Minibinder variants against a bacterial DinB family protein

The target was a bacterial DinB family protein with the sequence: MEQNDLKEYRYNGARSLILLHKNHLNSFLKTWREAKSFNIALPETEDSDYKSLETLLIHVLRSARGYMIWMCDKLNLADPEINTVPEIHNIDSEADEYLKHLLAKWALPLTEIEESRFNNPTYTSNWGVEYCIDAMLEHAVMHPIRHEFQLRNLMRLRQKYIL

The starting binder was: MSKEKLKELMDRVEKKLKEEGFKNIDAVLYLIAYVAKIAKYIGFDDEKLIKLLEEFVDELIKVPPEDRKLARIEFFEKILKIFEEELQ

Predicted structure:
């Protein structure tokens, strides 16, 4: 249902990536809930984004929000009006509704952007790496599945020691 | 993967892609670096990874330019699956 709801884009490559992003975030949230049900503990770390399953989910959602805001800023588009991610106390109960909101807003800003604007120029990311818009969009698409892999690995290790 | 091995691989790939006239070489180099970061985290063998990445680049060259974006994402999904199988 939702894959056929995505409107037409001037650049079909962007449309394809937006669809993958939607699938990847939905898959991540599903895996996150499985990890939650197993009480998976994240390894000790100084990085506040990885201290708990809740901070990891917030990190993934906040990153997705930030990628679209960044792209809109560089393309001189209006702010995408994506709400701030729920706070840690509320994230478990609000995540499904928030993700639906996020994905709906993600479907809108890039529809009229021509292919050439995705390929150049490049812009400096918040972490110092140069990205064209296409590369940032690809990064955004890969980000949730990288973290889903992290969760699956932790669940695999827990199953080995449950006997 | 050591910093030196990764740089040598990325330099070889960049040269090859320039010779093939790629428009979006940085996207490929970013993907390689990102995969190498994940591989290091799980302790995946460097030489196996280099072989997989070079094979991917050779296959990507054969892909029509309009399909290369999707091919990079599909490779990322595939390599993560390979990592999972190796960890079993």
């Amino acid at each position: 249902m939702e894959q056929n709801d995505l409107k037409e884009y001037r650049y079909n490559g962007a449309r394809s990536l937006i669809l993958l992003h939607k699938n990847h975030l939905n898959s991540f949230l599903k895996t996150w809930r499985e990890a939650k049900s197993f009480n998976i503990a994240l390894p000790e770390t100084e990085d506040s984004d990885y201290k708990s399953l809740e901070t990891l989910l917030i990190h993934v959602l906040r990153s997705a929000r930030g990628y679209m805001i960044w792209m809109c800023d560089k393309l001189n588009l209006a702010d995408p009006e994506i709400n701030t991610v729920p706070e840690i106390h509320n994230i478990d109960s609000e995540a499904d509704e928030y993700l639906k909101h996020l994905l709906a807003k993600w479907a809108l800003p890039l529809t009229e952007i021509e292919e050439s604007r995705f390929n150049n120029p490049t812009y400096t990311s918040n972490w110092g790496v140069e990205y064209c818009i296409d590369a940032m969009l690809e990064h955004a698409v890969m980000h949730p599945i990288r973290h889903e892999f992290q969760l699956r690995n932790l669940m695999r290790l827990r199953q080995k020691y449950i006997l | 993967m050591s910093k030196e091995k990764l740089k040598e691989l990325m330099d070889r790939v960049e040269k090859k892609l320039k010779e093939e006239g790629f428009k979006n070489i940085d996207a490929v180099l970013y993907l390689i670096a990102y995969v190498a970061k994940i591989a290091k985290y799980i302790g995946f063998d460097d030489e196996k990874l280099i072989k997989l990445l070079e094979e991917f680049v050779d296959e990507l060259i054969k892909v029509p330019p309009e399909d290369r974006k999707l091919a990079r994402i599909e490779f990322f999904e595939k390599i993560l699956k390979i990592f999972e199988e190796e960890l079993q």

All structures and effects described here were computed by a predictive model, and none was measured.

Trial 1 put glutamate in place of Lys37, in the binder's second helix, and predicted affinity rose. Neither side chain made a lasting contact with the target, so direct contacts did not explain the gain. Among shifts elsewhere, binder Arg72 gained a salt bridge to target Asp134. This variant became the reference, the design on which further mutations were made and judged.

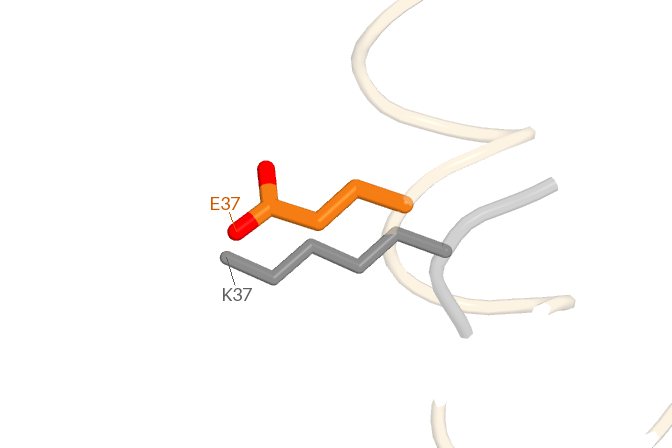
Glutamate (orange) in place of binder Lys37 (gray), with no target residue (blue in close-ups) near enough to draw. Here and below, any dashes link polar atoms that lie close in one sampled model; the description keeps to bonds found in a majority of the models.

Trial 2 changed the binder's fourth helix, with phenylalanine in place of Lys69, lysine in place of Arg72 and methionine in place of Phe76. Predicted binding was weaker. The uncharged Phe69 lost the lysine's salt bridges to target Asp134 and Glu138 and its hydrogen bond to target Tyr11. Binder Lys72 bridged only to Glu138, while Met76 preserved the old packing. The lost charge pairing may have mattered, but no mutation was isolated, and none was kept.

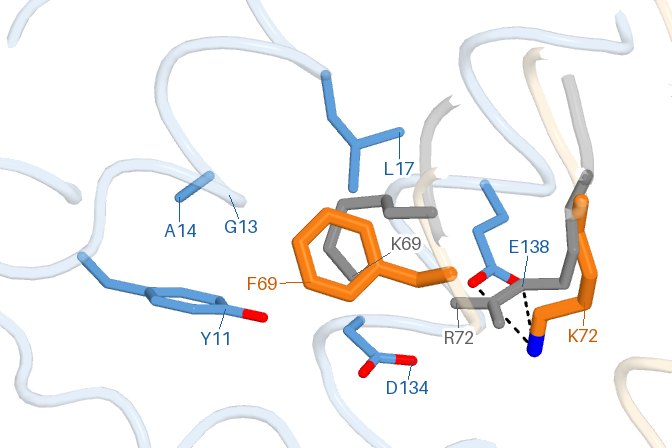
Phenylalanine in place of binder Lys69 and lysine in place of Arg72, near target Tyr11, Asp134 and Glu138.

In trial 3, glutamate in place of Gln88 at the binder's C-terminus left predicted affinity about the same. The glutamine had only grazed target Arg156 and Lys160, and the glutamate merely brushed Arg156, forming no salt bridge despite its opposite charge. The reference stood.

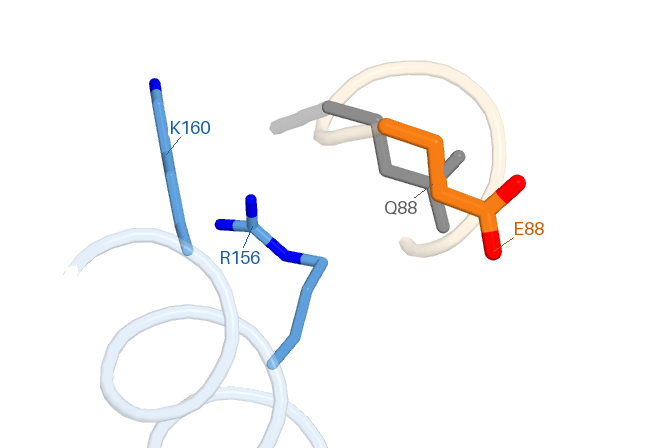
Glutamate in place of binder Gln88, with target Arg156 and Lys160.

Trial 4 combined tryptophan in place of Glu77 with glutamine in place of Leu87, both in the binder's fourth helix. Predicted binding hardly changed, and neither was adopted. Glu77 had hydrogen bonded to target His24, which the tryptophan scarcely reached. Gln87 still lay against target Arg156 and retained the backbone hydrogen bond to it, a bond that needs no particular side-chain group.

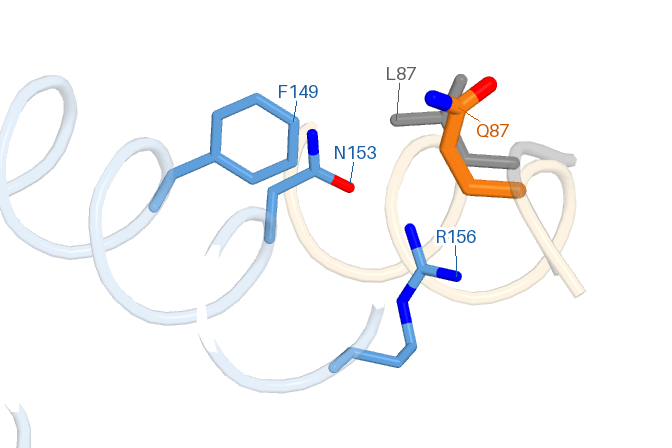
Glutamine in place of binder Leu87, beside target Phe149, Asn153 and Arg156.

Trial 5 put glutamate in place of Lys69 and glycine in place of Leu80 on the same helix. Predicted affinity fell sharply, and the pair was dropped. The binder could not be placed reliably, so any explanation rested on the old contacts. Glutamate would probably be repelled by target Asp134 and Glu138, while glycine would remove packing against target Ile145 and Phe149 and could loosen the helix.

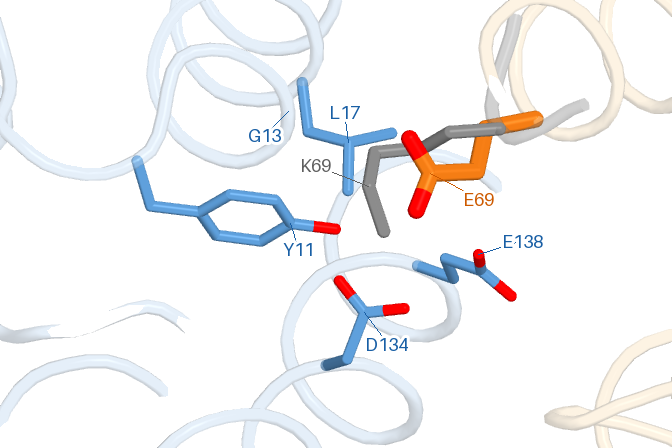
Glutamate in place of binder Lys69, with target Tyr11, Leu17, Asp134 and Glu138.

In trial 6, the binder's second helix received valine in place of Tyr30 and serine in place of Tyr34. Predicted binding was much weaker, and the reference was retained. Tyr30 had rested on target Tyr131, and Tyr34 on target Met142 and Arg146. The smaller side chains presumably could not cover that surface, though no trustworthy complex emerged to confirm this.

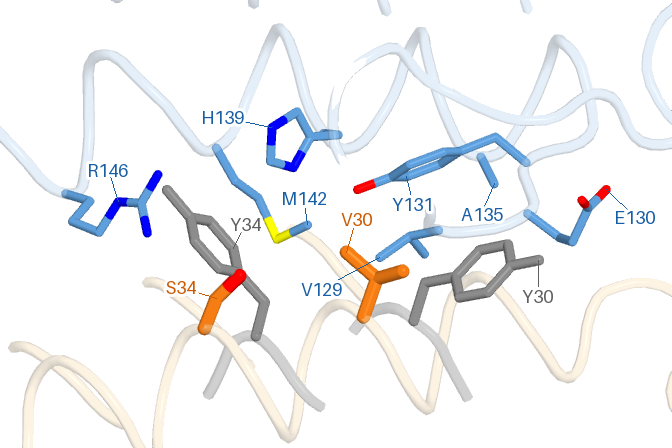
Valine in place of binder Tyr30 and serine in place of Tyr34, with target Tyr131, His139, Met142 and Arg146.

Trial 7 tested leucine in place of binder Tyr34 alone, and the predicted effect was negative. Leucine still met target Arg146 but no longer Met142, suggesting that the ring's broader face suited this site. Farther away, binder Lys69 lost its salt bridge to target Glu138, and binder Leu80 came off target Ile145. The tyrosine stayed.

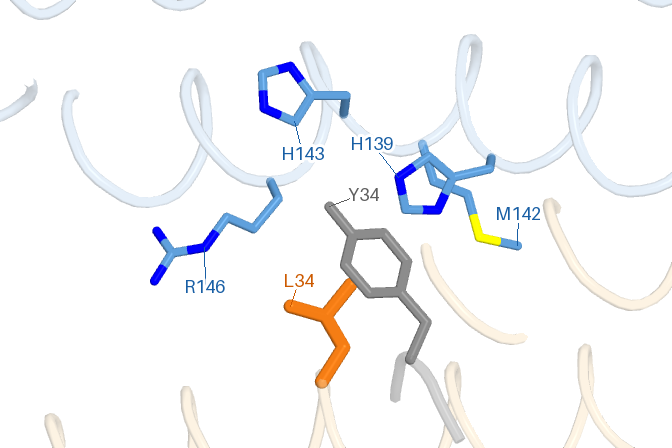
Leucine in place of binder Tyr34, among target His139, Met142, His143 and Arg146.

Trial 8 paired leucine in place of binder Tyr30 with tyrosine in place of Phe76. Predicted affinity was lower, so both were set aside. Leu30 maintained the contact with target Tyr131. Tyr76 stayed on target Met142 but traded Ile145 for His24. Its hydroxyl may have been a poor match for that hydrophobic patch, although the two mutations could not be separated.

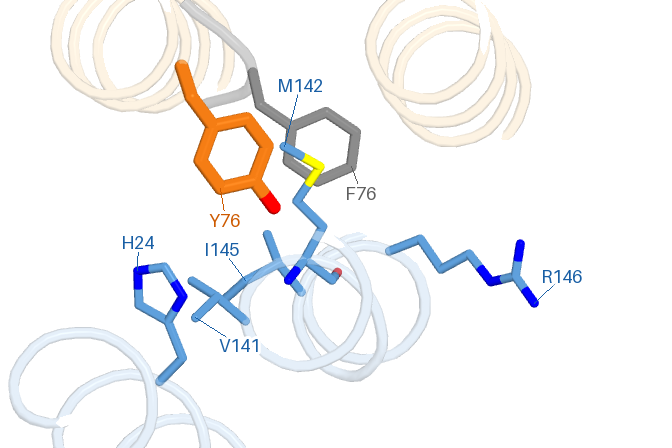
Tyrosine in place of binder Phe76, near target His24, Met142 and Ile145.

Trial 9 gave the binder isoleucine in place of Tyr34, arginine in place of Lys69 and tyrosine in place of Phe76. The predicted effect was strongly negative, and nothing was carried forward. The modelled arrangement was too uncertain for new contacts to be read. Altering both rings that lay on target Met142, along with the lysine facing target Asp134 and Glu138, plausibly disturbed too much at once.

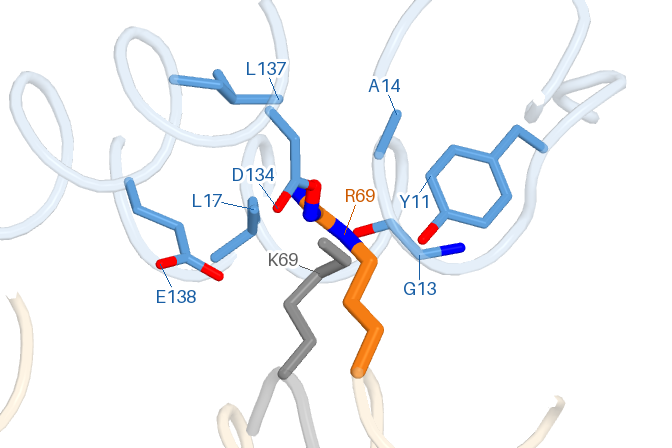
Arginine in place of binder Lys69, with target Tyr11, Asp134, Leu137 and Glu138.

Trial 10 isolated arginine in place of binder Lys69, and predicted affinity fell. Arginine preserved the salt bridges to target Asp134 and Glu138 and the hydrogen bond to Tyr11, but no longer fitted closely against Gly13 or Glu138. Binder Leu87 also lost its backbone hydrogen bond to target Arg156. Shape apparently mattered here as well as charge, and the slimmer lysine remained.

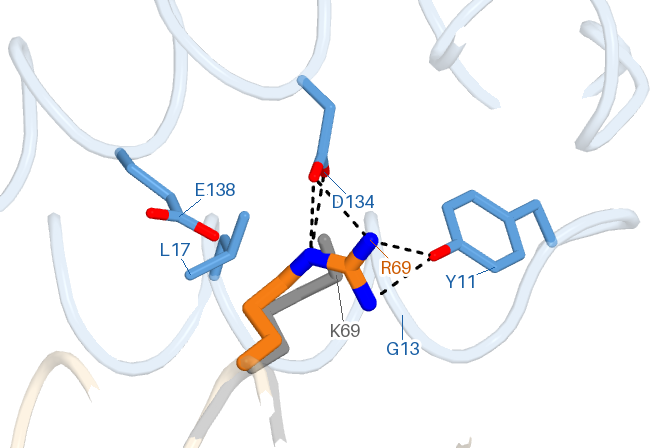
Arginine in place of binder Lys69, beside target Tyr11, Gly13, Leu17, Asp134 and Glu138.

Trial 11 introduced tyrosine in place of Asn24 in a binder loop, valine in place of Ala27 in the second helix and threonine in place of Leu87. The predicted effect was roughly neutral. Position 24 exchanged a hydrogen bond to target Asp134 for one to Asn119 and also touched Cys132, while Val27 settled on target Ala135. Thr87 nearly let go of target Arg156. Gains and losses may have cancelled, and the reference was unchanged.

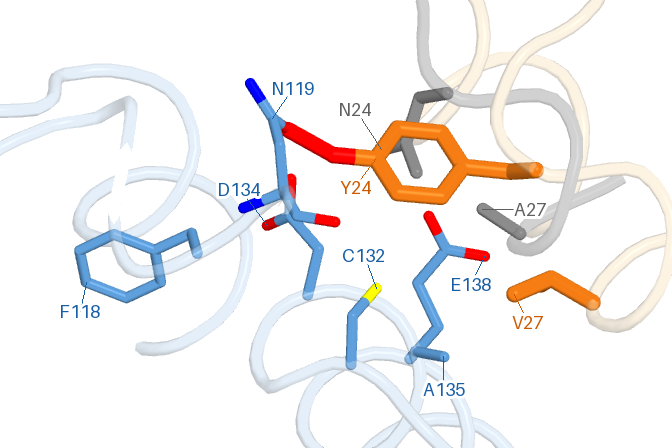
Tyrosine in place of binder Asn24 and valine in place of Ala27, with target Asn119, Cys132, Asp134 and Ala135.

In trial 12, glutamate in place of Asp11, in the binder's first helix, gave much the same predicted binding. The charge was conserved and neither residue engaged the target steadily. The mutation was not kept.

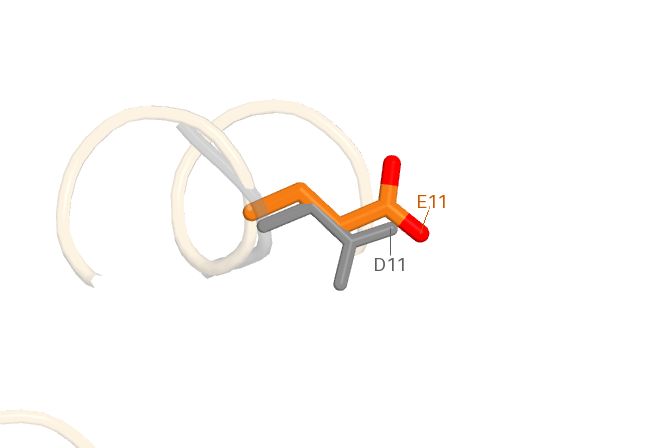
Glutamate in place of binder Asp11, with no target residue close enough to show.

Trial 13 put valine in place of Leu31 and glutamate in place of Tyr41 in the binder's second helix, and phenylalanine in place of Leu70 in the fourth. Predicted affinity was far higher. Glu41 formed a salt bridge with target Arg146, which the tyrosine had only skimmed. Phe70 covered target Gly13 and Leu17 in addition to the leucine's partners, Ser16 and Leu20, and Val31 remained on target Met142. The new charge pair and wider hydrophobic contact were both plausible contributors, though neither was tested alone. All three mutations entered the reference.

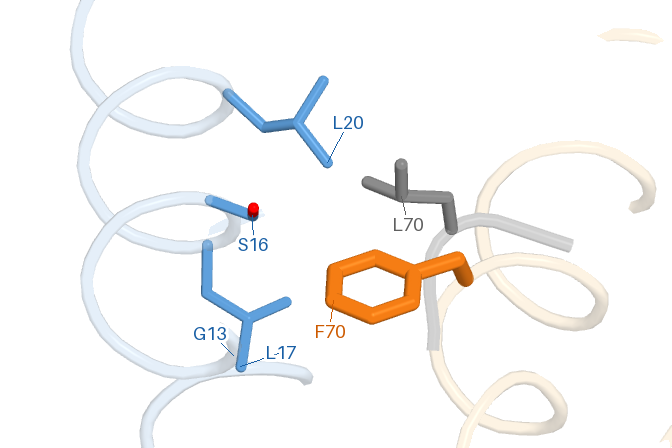
Phenylalanine in place of binder Leu70, with target Gly13, Ser16, Leu17 and Leu20.

In trial 14, with phenylalanine in place of binder Tyr30 and glutamate in place of Arg72, predicted binding was much stronger. In the reference, Tyr30 had touched and hydrogen bonded to target His139. Without the hydroxyl, the ring nestled among target Tyr131, Ala135, His139 and Met142. Glu72, by contrast, gave up a salt bridge to target Glu138 and set a like charge beside it, which is normally unfavorable. The ring's packing seemed the likelier source of the gain, but this remained an inference. Both mutations were carried forward.

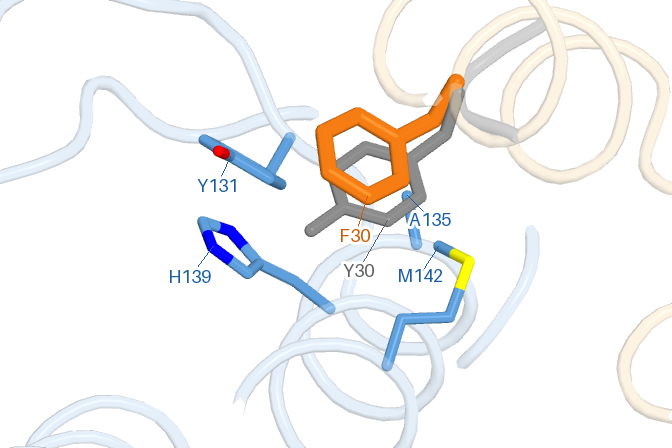
Phenylalanine in place of binder Tyr30, with the old binder overlaid on the new pose, among target Tyr131, Ala135, His139 and Met142.

Trial 15 gave the binder tyrosine in place of Phe30, proline in place of Val31 and arginine in place of Glu72. Predicted affinity fell steeply, and the reference held. Arg72 recovered its salt bridge to target Glu138, but Tyr30 lay against target Val129 and His139, away from Tyr131, Ala135 and Met142. Pro31 still touched target Met142, though proline can distort a helix. Undoing the previous trial might alone have explained the loss, leaving the proline's share unclear.

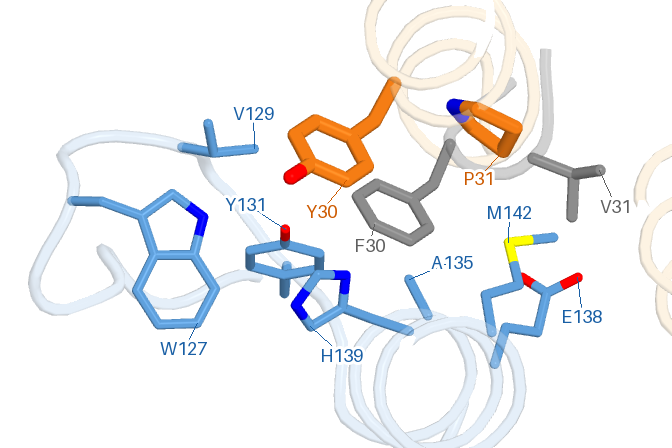
Tyrosine in place of binder Phe30 and proline in place of Val31, near target Val129, Tyr131, His139 and Met142.

Trial 16 put phenylalanine in place of both Ala27 and Glu37 in the binder's second helix. Predicted affinity was far lower, and neither was retained. Ala27 had sat against target Asp134 and Ala135, whereas the bulky ring met Asp134 and Glu138. Glu37 had by now formed a salt bridge with target Arg146, which Phe37 could only lean on. Binder Phe30 also lost target Met142, and binder Tyr34 its hydrogen bond to Arg146. Crowding, the missing charge or both may have been responsible.

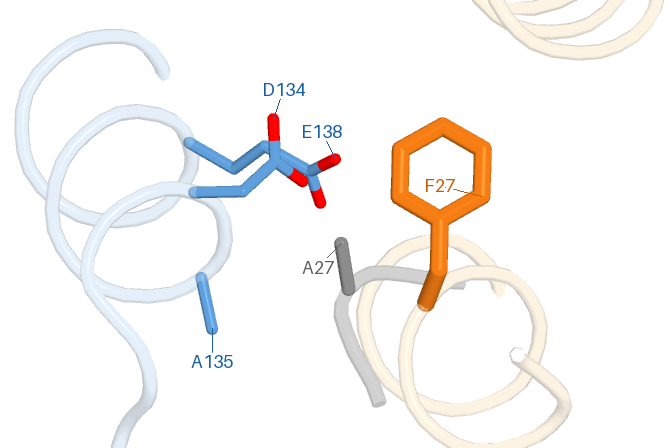
Phenylalanine in place of binder Ala27, with target Asp134, Ala135 and Glu138.

The best design overall came from trial 14, with predicted binding far stronger than at the start. It carried Phe30, Val31, Glu37, Glu41, Phe70 and Glu72, and its sequence was: MSKEKLKELMDRVEKKLKEEGFKNIDAVLFVIAYVAEIAKEIGFDDEKLIKLLEEFVDELIKVPPEDRKFAEIEFFEKILKIFEEELQ

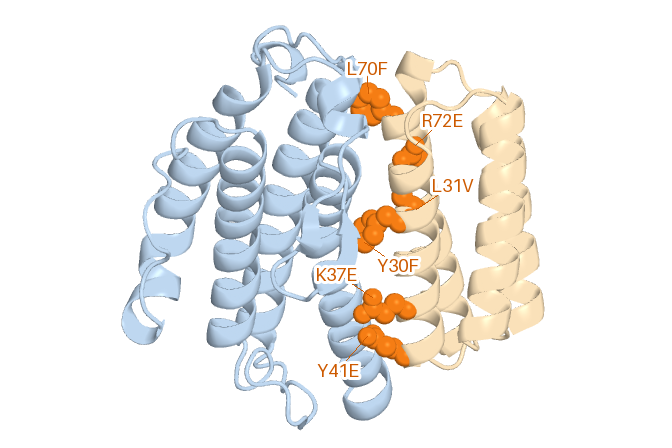
The final complex, with the target pale blue, the binder pale orange and the side chains that differ from the start as orange spheres.

The predictions favored a binder with two helices laying hydrophobic side chains around target Met142, flanked by matched charges. On the second helix, they favored Phe30 among target Tyr131, Ala135, His139 and Met142, Tyr34 across Met142 and Arg146, and glutamates at binder positions 37 and 41 facing that arginine. On the fourth, they favored Lys69 pairing with target Asp134 and Glu138, and Phe70 against target Ser16 and Leu20. Binder Ile73, Phe76, Leu80 and Phe83 continued the hydrophobic strip over target Val141, Ile145 and Phe149. A positive charge at binder position 72 was not required, and the mutations at 11 and 88 made little difference.

The clearest things to avoid in the binder were leucine at 34 and arginine at 69, each of which lowered predicted affinity alone. Less certainly, since they came in combinations, the predictions also disfavored phenylalanine at 27 or 37, tyrosine at 30 or 76, proline at 31, glycine at 80 and loss of the positive charge at 69.